Side-chain changes in a minibinder for an Aha1-like protein

The target is the Activator of Hsp90 ATPase homolog 1-like protein from Actinomycetes.

Target sequence: MPVEFIGANPSATLMRADSRAGFVSLWEAEWSVQGSGLALLVWVDGDDVVRLLTPDAPLGGWLTDTFSRWFPELEGLPEIGEPVECDVVEWHVGSDHARAKVVGADGTRVVTTISRPVETRPGEAESWQLGGVPWTLTNLLTFCTDATLEVDGARVLGRPEVGGADGRAHSSAVIATHETWTRHVQA

Starting minibinder sequence: MRSPREEYIAMIENLFEKAAEDKGATEEERKEFEELMEDLKNAKNDEEFEKKKKKVRELIFSILDKE

Co-folded model of the target and the binder:
């Protein structure tokens, strides 16, 4: 089974009352079949598109077409737009926090953080069908209680949805590291 | 129950075996991996651990880049 991606994918959904106020996903490809590089997805309530900002349009497009558009976190959000070239001003993904500042060629400005970890545990999904393609995912998931998102100078008013069940923490703010995607060849 | 370092070590060992299964690993590459993993396990602080993580990952990526 071919390994196709090694890296990280922190993400956060910000909730206000019972609805989504914003969403951000940070893709860090340390190695992939489409090279290494960065991509950021962002959406704010009221937007008609999920914006994709990346210095590497082929890589960013591949990440979103292959993975992101099929994720539960994007269910019910608008379509992901065409890649927008950007400058990555600041980027950090670590075990205890993630942070990014990105400026798109279209003038989009994004500042985001994911922080205050409460639990780290292994993640695994075997034969996960994404767009009819079966994948095995392994990663290390760090669940966080805080996330901030600022788009075009405006702070998104919302918080991660935080909870717990069966002795395990849950949050819509998660730092996925050591993320490995392996494609099944006999699907 | 595993420490973060122990979890990383288990995950990187599994990644090496996946890469070796996918692309093949020579005897020399396997010996290098064993040496790098010993260095990683013996890192004296977080800074050294991060530097040694890079070396292990570079070997794995070189295997995955094979034709």
């Amino acid at each position: 089974m071919p390994v196709e991606f090694i890296g990280a994918n922190p993400s956060a959904t910000l909730m206000r009352a019972d609805s989504r106020a914003g969403f951000v996903s940070l893709w860090e490809a340390e190695w992939s079949v489409q090279g290494s590089g960065l991509a950021l997805l962002v959406w704010v309530d009221g937007d008609d598109v999920v914006r994709l900002l990346t210095p590497d349009a082929p890589l960013g497009g591949w990440l979103t077409d292959t993975f992101s558009r099929w994720f539960p976190e994007l269910e019910g959000l608008p379509e992901i737009g065409e890649p927008v070239e950007c400058d990555v001003v600041e980027w950090h993904v670590g075990s205890d926090h993630a942070r990014a500042k990105v400026v798109g060629a279209d003038g989009t400005r994004v500042v985001t953080t994911i922080s205050r970890p409460v639990e780290t545990r292994p993640g695994e999904a075997e034969s996960w069908q994404l767009g009819g393609v079966p994948w095995t995912l392994t990663n290390l998931l760090t669940f966080c209680t805080d996330a901030t998102l600022e788009v075009d100078g405006a702070r998104v008013l919302g918080r991660p949805e935080v909870g717990g069940a069966d002795g395990r923490a849950h949050s819509s703010a998660v730092i996925a590291t050591h993320e490995t995607w392996t494609r099944h060849v006999q699907a | 129950m595993r420490s973060p370092r122990e979890e990383y070590i288990a995950m990187i060992e599994n990644l090496f075996e996946k890469a070796a299964e996918d692309k093949g690993a020579t005897e020399e590459e396997r010996k290098e991996f064993e040496e790098l993993m010993e260095d990683l396990k013996n890192a004296k602080n977080d800074e050294e651990f991060e530097k040694k993580k890079k070396k292990v990952r570079e070997l794995i990526f070189s295997i995955l880049d094979k034709e």

Every structure and binding effect described here was predicted by computation, and none was measured.

Trial 1 made the change Lys18Tyr in the binder's first helix, and predicted binding was weaker. The lysine had grazed the target's Val3, Thr138 and Thr182, while the tyrosine only brushed Met1, Val3 and Thr182. The ring found no snug seat in return for the lost charge and flexibility, though such light contacts explain little. The starting design remained the parent, the best design so far.

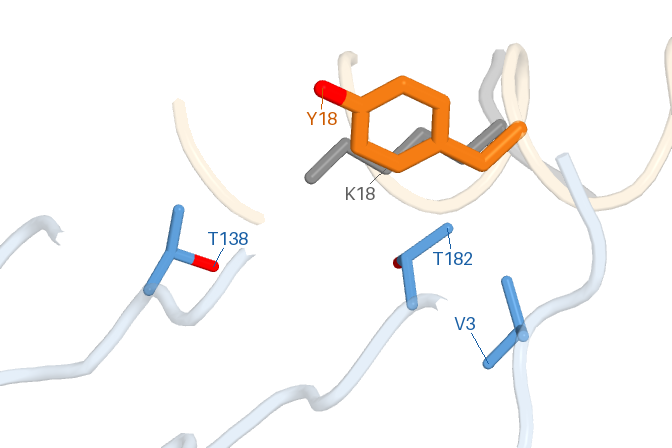
Lys18Tyr near the target's Val3, Thr138 and Thr182, with the old side chain gray, the new one orange and target residues blue. Here and below, any dashes link polar atoms that lie close in one sampled model; a bond that most other predictions lack is treated as absent in the text.

In trial 2, Met11Glu was predicted to destabilize the complex and was dropped. The methionine, also in the first helix, had rested against the target's Asn139, Leu140 and His178. Glutamate left all of these and only skimmed Thr138. A carboxylate is costly to strip of water, which may have kept it out of this partly nonpolar patch.

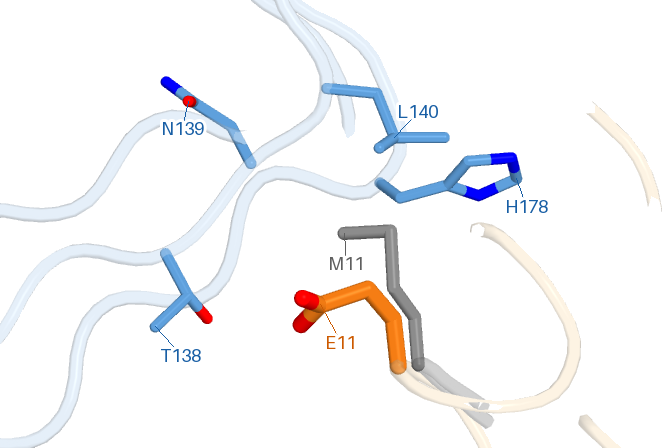
Met11Glu with the target's Thr138, Asn139, Leu140 and His178.

Trial 3 tested Phe61Leu in the third helix, and predicted binding was much weaker. The phenylalanine had lain against the target's Ile6, Glu30 and Trp31. Leucine kept Glu30 and Trp31 but lost Ile6, which the binder's Leu64 picked up instead. Being hydrophobic was apparently not enough, and the site seemed to need the breadth of the ring. Phe61 stayed.

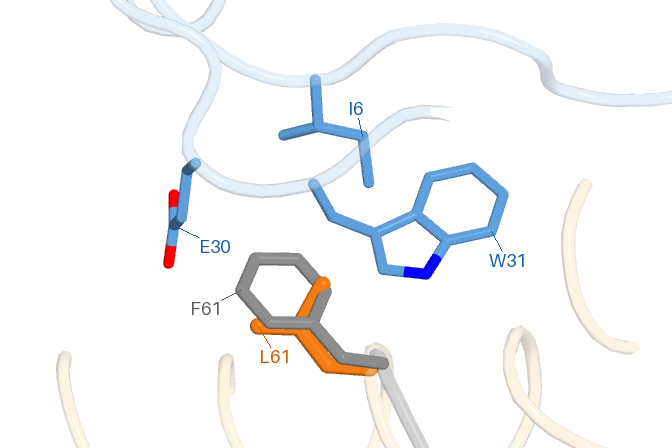
Phe61Leu with the target's Ile6, Glu30 and Trp31.

Leu64Ala, in trial 4, was predicted to destabilize the complex greatly. One helical turn from Phe61, the leucine had nestled against the target's Val3 and Trp31. The variant could not be placed reliably on the target, so its contacts were unknown, but a lone methyl group would probably leave those nonpolar side chains uncovered.

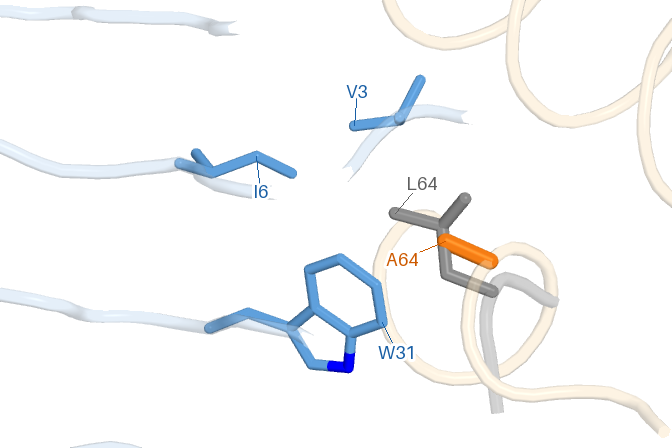
Leu64Ala overlaid on the parent's pose, beside the target's Val3, Ile6 and Trp31.

Trial 5 tried Leu64Glu, and predicted binding was far weaker. Again no dependable binding arrangement emerged. Glutamate has more bulk than alanine, but it would bring a charge to the target's Val3 and Trp31. Together, the two trials suggested that this position needed both size and nonpolar character, and Leu64 was retained.

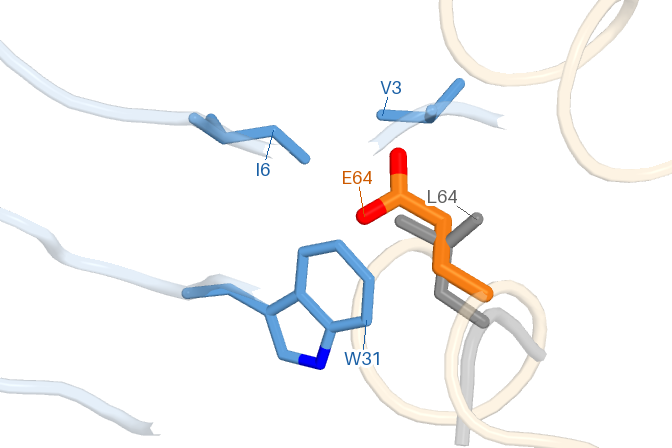
Leu64Glu overlaid on the parent's pose, beside the target's Val3, Ile6 and Trp31.

In trial 6, Pro4Leu was predicted to stabilize the complex greatly. The proline, at the start of the first helix, had made no lasting contact, whereas leucine reached the target's Thr120. Along the same helix, Met11 gained the target's Thr138, and Leu15 and Lys18 settled against its Val3, although the binder's Asp22 lost a hydrogen bond to the Val3 backbone. The benefit may have come from reseating the helix as well as from the new nonpolar contact. This variant became the parent.

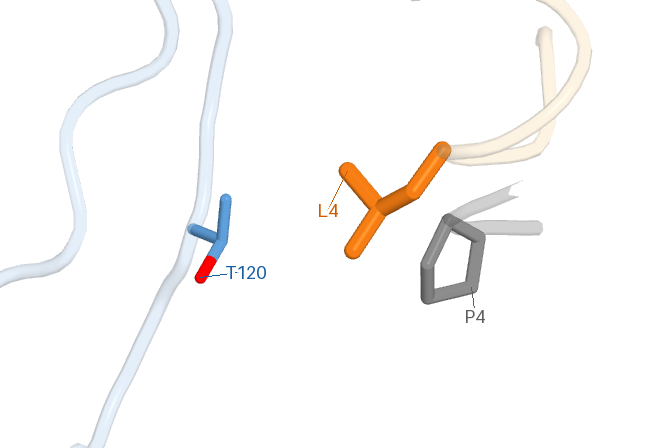
Pro4Leu with the target's Thr120.

Trial 7 combined Leu4Met + Lys18Glu + Leu64Thr + Asp65Asn, and predicted binding was much weaker. In the parent, Leu4 had met the target's Thr120, Lys18 had touched Val3 and hydrogen-bonded to Thr182, Leu64 had covered Val3 and Trp31, and Asp65 had hydrogen-bonded to Trp31. The variant's placement was uncertain. A small, polar residue at position 64 was a plausible cause, given the earlier trials, but the changes could not be separated. None was kept.

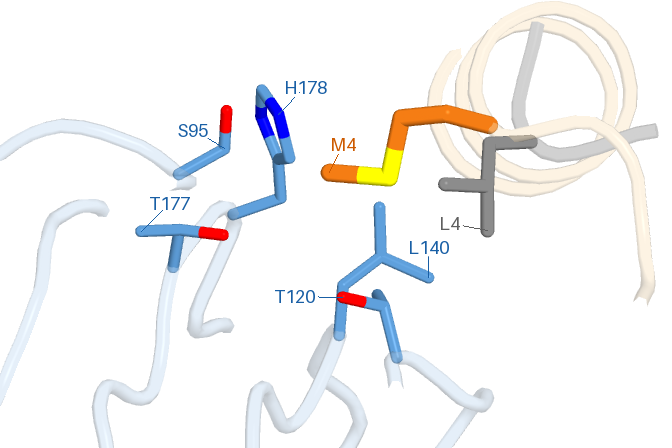
Leu4Met overlaid on the parent's pose, near the target's Ser95, Thr120, Leu140, Thr177 and His178.

With Glu27Asp in trial 8, predicted binding was about the same. Neither side chain at this position in the second helix engaged the target consistently, and the change preserved the negative charge. The parent kept Glu27.

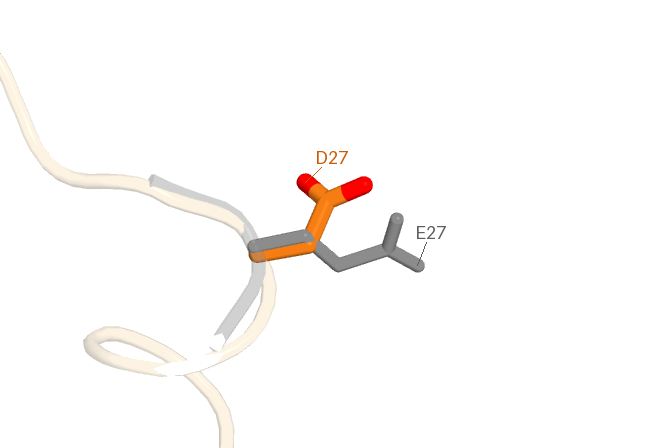
Glu27Asp, with no target residue near enough to show.

Trial 9 introduced Met11Gln + Leu15Ala + Lys54Arg + Arg57Lys, which together were predicted to stabilize the complex. Gln11 gave up methionine's contact with the target's Thr138, but kept Asn139, Leu140 and His178 and added a hydrogen bond to the Asn139 backbone. Unlike glutamate, its neutral amide can donate such a bond. Leu15 had leaned on the target's Val3 and Ile6, while Ala15 only brushed Ile6 and Thr180. Position 54 stayed clear of the target, and Lys57 preserved arginine's salt bridge to the target's Glu30.

Elsewhere, the binder's Glu7 met the target's Leu140, Tyr8 hydrogen-bonded to Ser95 and Asn14 to Thr138, while Lys18 lost its firm contacts with Val3 and Thr182. The smaller alanine may have let the helix settle differently, but no change could be credited alone. All four were carried forward.

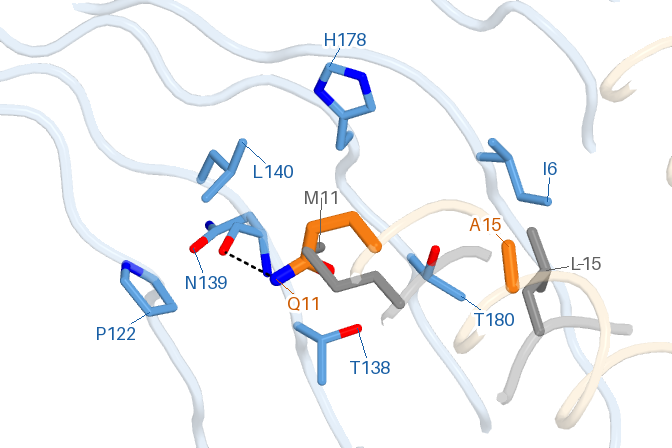
Met11Gln + Leu15Ala with the target's Ile6, Thr138, Asn139, Leu140, His178 and Thr180.

Glu58Asn, in trial 10, left predicted binding essentially unchanged. Although it lay next to Lys57 in the third helix, neither glutamate nor asparagine made steady contact with the target, so removing the charge seemed to matter little. The change was not adopted.

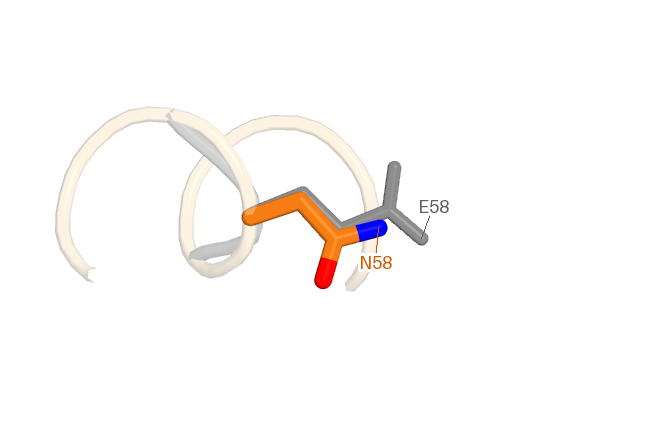
Glu58Asn, with no target residue near enough to show.

In trial 11, Leu4Arg + Ala19Ile + Ile60Val + Asp65Tyr was predicted to destabilize the complex severely. The parent's Leu4 had rested on the target's Thr120, Ala19 and Ile60 had grazed Val3 and Ile6 respectively, and Asp65 had hydrogen-bonded to Trp31. No trustworthy model of the new complex was obtained. A charge at position 4, extra bulk at 19 or the loss of the aspartate could each have contributed, and the set was discarded.

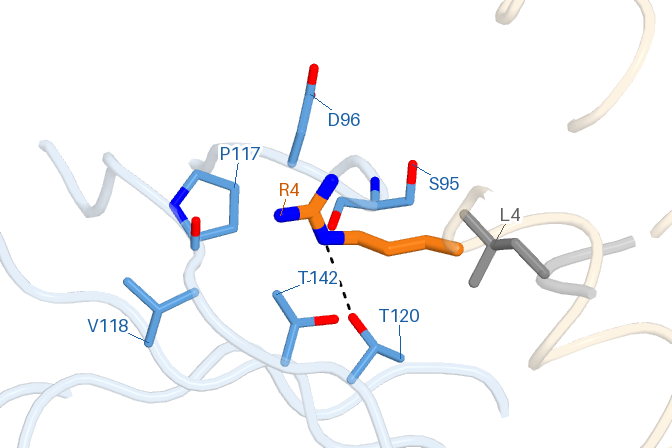
Leu4Arg near the target's Ser95, Asp96, Pro117, Val118, Thr120 and Thr142.

Trial 12 applied Leu4Ala + Ala19Asp + Lys53Tyr + Asp65Gln, and predicted binding was far weaker. The set shortened the side chain at the target's Thr120, put a charge near Val3, and replaced the residues that had hydrogen-bonded to His178 (Lys53) and Trp31 (Asp65). With the variant's position on the target unresolved, the cause remained open, and the parent stood.

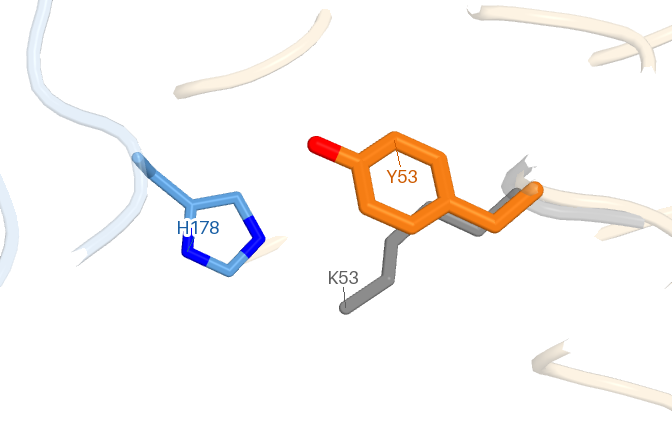
Lys53Tyr overlaid on the parent's pose, beside the target's His178.

For Tyr8Phe + Lys18Ile + Ala19Glu + Phe61Val, in trial 13, predicted binding was much weaker. Tyr8 had hydrogen-bonded to the target's Ser95 and lain against Leu140 and His178, while Lys18 and Ala19 had made only glancing contacts. The variant had no convincing bound structure and was dropped. Valine probably could not span the target's Ile6, Glu30 and Trp31 as Phe61 had, since even leucine had fallen short, but this trial did not isolate that change.

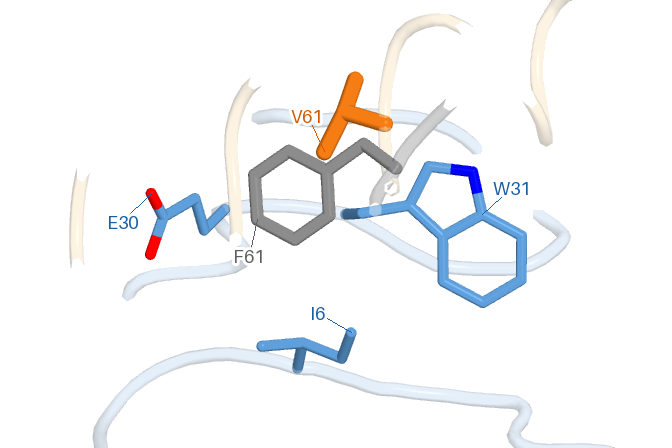
Phe61Val with the target's Ile6, Glu30 and Trp31.

Trial 14 made the change Glu7Leu, with little effect on predicted binding. The glutamate in the first helix had touched the target's Leu140, and leucine extended this to Thr120 and Pro122. The wider nonpolar contact brought no clear benefit, a reminder that touching more of a target need not improve a design. Glu7 remained.

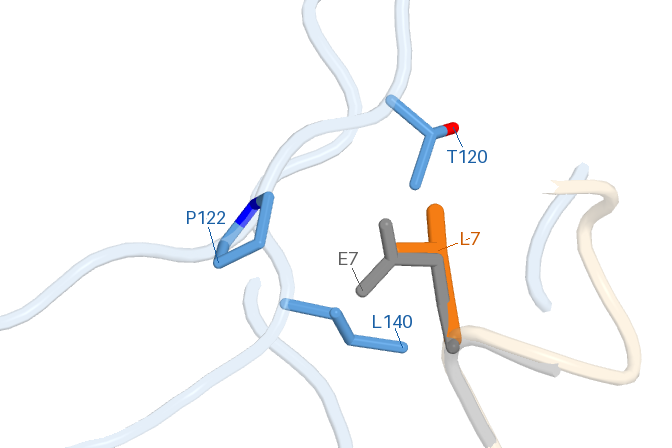
Glu7Leu with the target's Thr120, Pro122 and Leu140.

In trial 15, Tyr8Ile was predicted to stabilize the complex. Isoleucine kept the tyrosine's contacts with the target's Leu140 and His178 but could not hydrogen-bond to Ser95. The binder's Lys18 also came to rest on the target's Thr180, and Leu4 drew away from Thr120. A compact hydrophobic side chain may have fitted this patch better than the ring, and the Ser95 bond appeared dispensable. This variant became the parent.

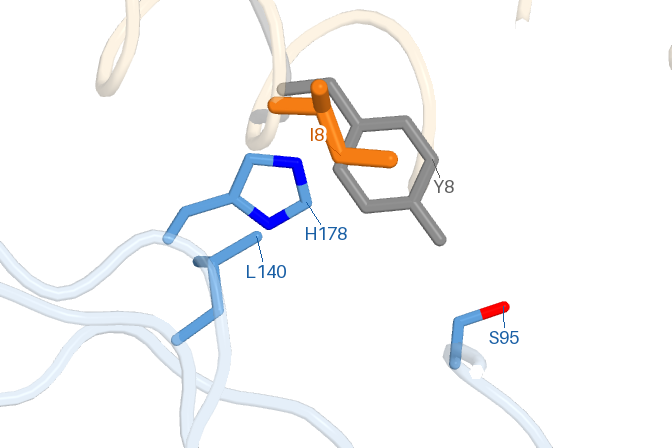
Tyr8Ile with the target's Ser95, Leu140 and His178.

Glu7Tyr, in trial 16, was predicted to leave the stability of the complex about the same. In this parent the glutamate lay against the target's Pro122 and Leu140, and tyrosine did likewise. The binder's Lys53 pressed against the target's His178, while Lys18 left Thr180. Position 7 thus seemed tolerant of acidic, aliphatic and aromatic side chains, and the glutamate was kept.

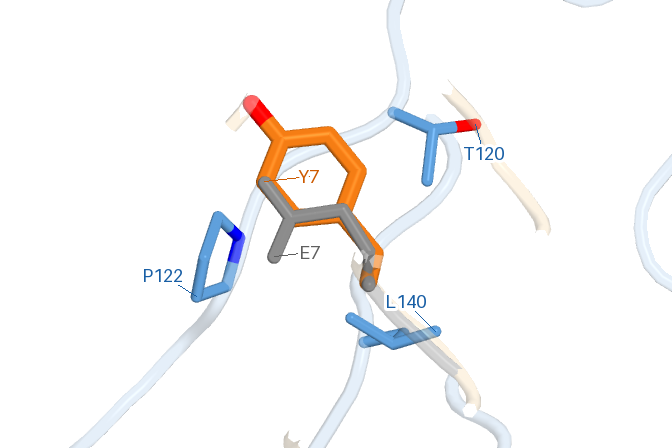
Glu7Tyr with the target's Thr120, Pro122 and Leu140.

Trial 17 combined Lys18Ser + Lys57Glu + Leu64Phe + Asp65Ser, and predicted binding was far weaker. The parent's residues had engaged the target's Thr180, Glu30, Val3 and Trp31, but the variant could not be positioned with confidence. Glutamate at 57 would turn the salt bridge with Glu30 into a repulsion, and phenylalanine at 64 might crowd Val3 and Trp31. Neither idea was tested alone, and the set was rejected.

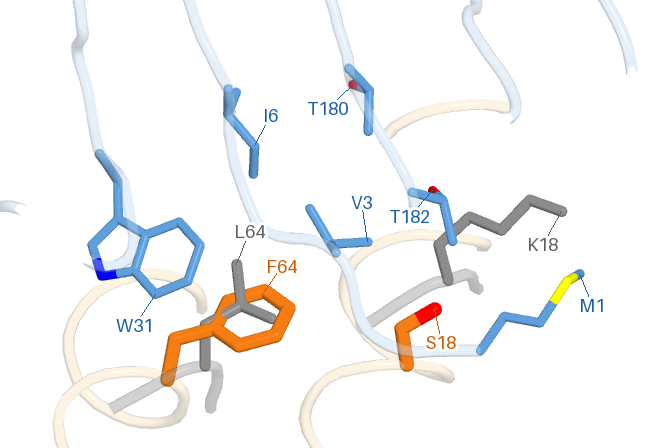
Leu64Phe + Lys18Ser overlaid on the parent's pose, near the target's Met1, Val3, Ile6, Trp31, Thr180 and Thr182.

In trial 18, Gln11Tyr was predicted to destabilize the complex. Tyrosine kept the contact with the target's His178 but lost Asn139 and Leu140, including the backbone hydrogen bond, and the binder's Lys18 slipped off the target's Thr180. Taken with the methionine and glutamate results, this suggested a site suited to a slender, uncharged side chain. Gln11 stayed.

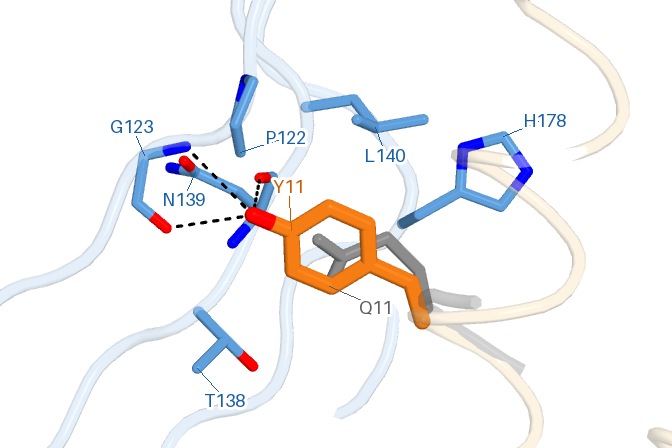
Gln11Tyr with the target's Pro122, Thr138, Asn139, Leu140 and His178.

The best design overall came from trial 15 and carried Pro4Leu + Tyr8Ile + Met11Gln + Leu15Ala + Lys54Arg + Arg57Lys. Its interface was modelled with confidence, and its predicted binding was much stronger than that of the starting design.

Final sequence: MRSLREEIIAQIENAFEKAAEDKGATEEERKEFEELMEDLKNAKNDEEFEKKKRKVKELIFSILDKE

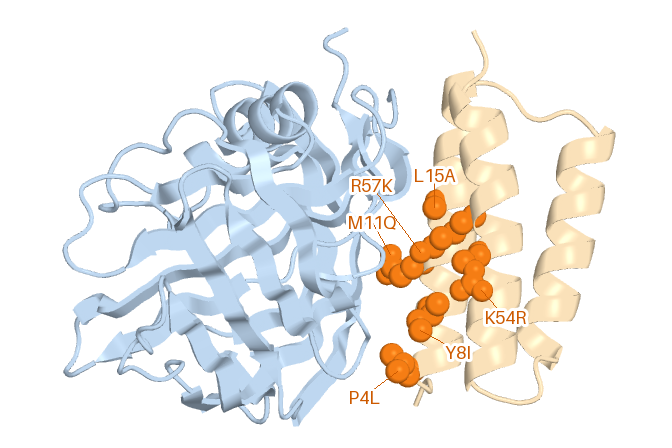
The whole final complex, with the target pale blue, the binder pale orange and side chains that differ from the start as orange spheres.

Against this target, the predictions favored a binder gripping with its first and third helices. In the third, they favored a broad aromatic ring at position 61 and a leucine-like side chain at 64, covering the target's Val3, Ile6 and Trp31. The best design supported these with a positive charge at 57 facing the target's Glu30, and hydrogen bonds from Lys53 to His178 and from Asp65 to Trp31, although these three binder positions were never changed alone.

In the first helix, the predictions favored a compact hydrophobe at 8 and a slim, neutral side chain at 11, both against the target's Leu140 and His178, with glutamine also bonding to the Asn139 backbone. Leucine was strongly preferred to proline at 4, even though its contact with the target's Thr120 did not last. The binder's Asn14, Lys18 and Asp22 completed this face at the target's Thr138, Thr180, and Pro2 and Val3, respectively. The changes tried at 7, 27 and 58 made little difference. The predictions argued against shrinking the side chain at 61 or 64, placing a negative charge at 11 or 64, and putting tyrosine at 11 or 18.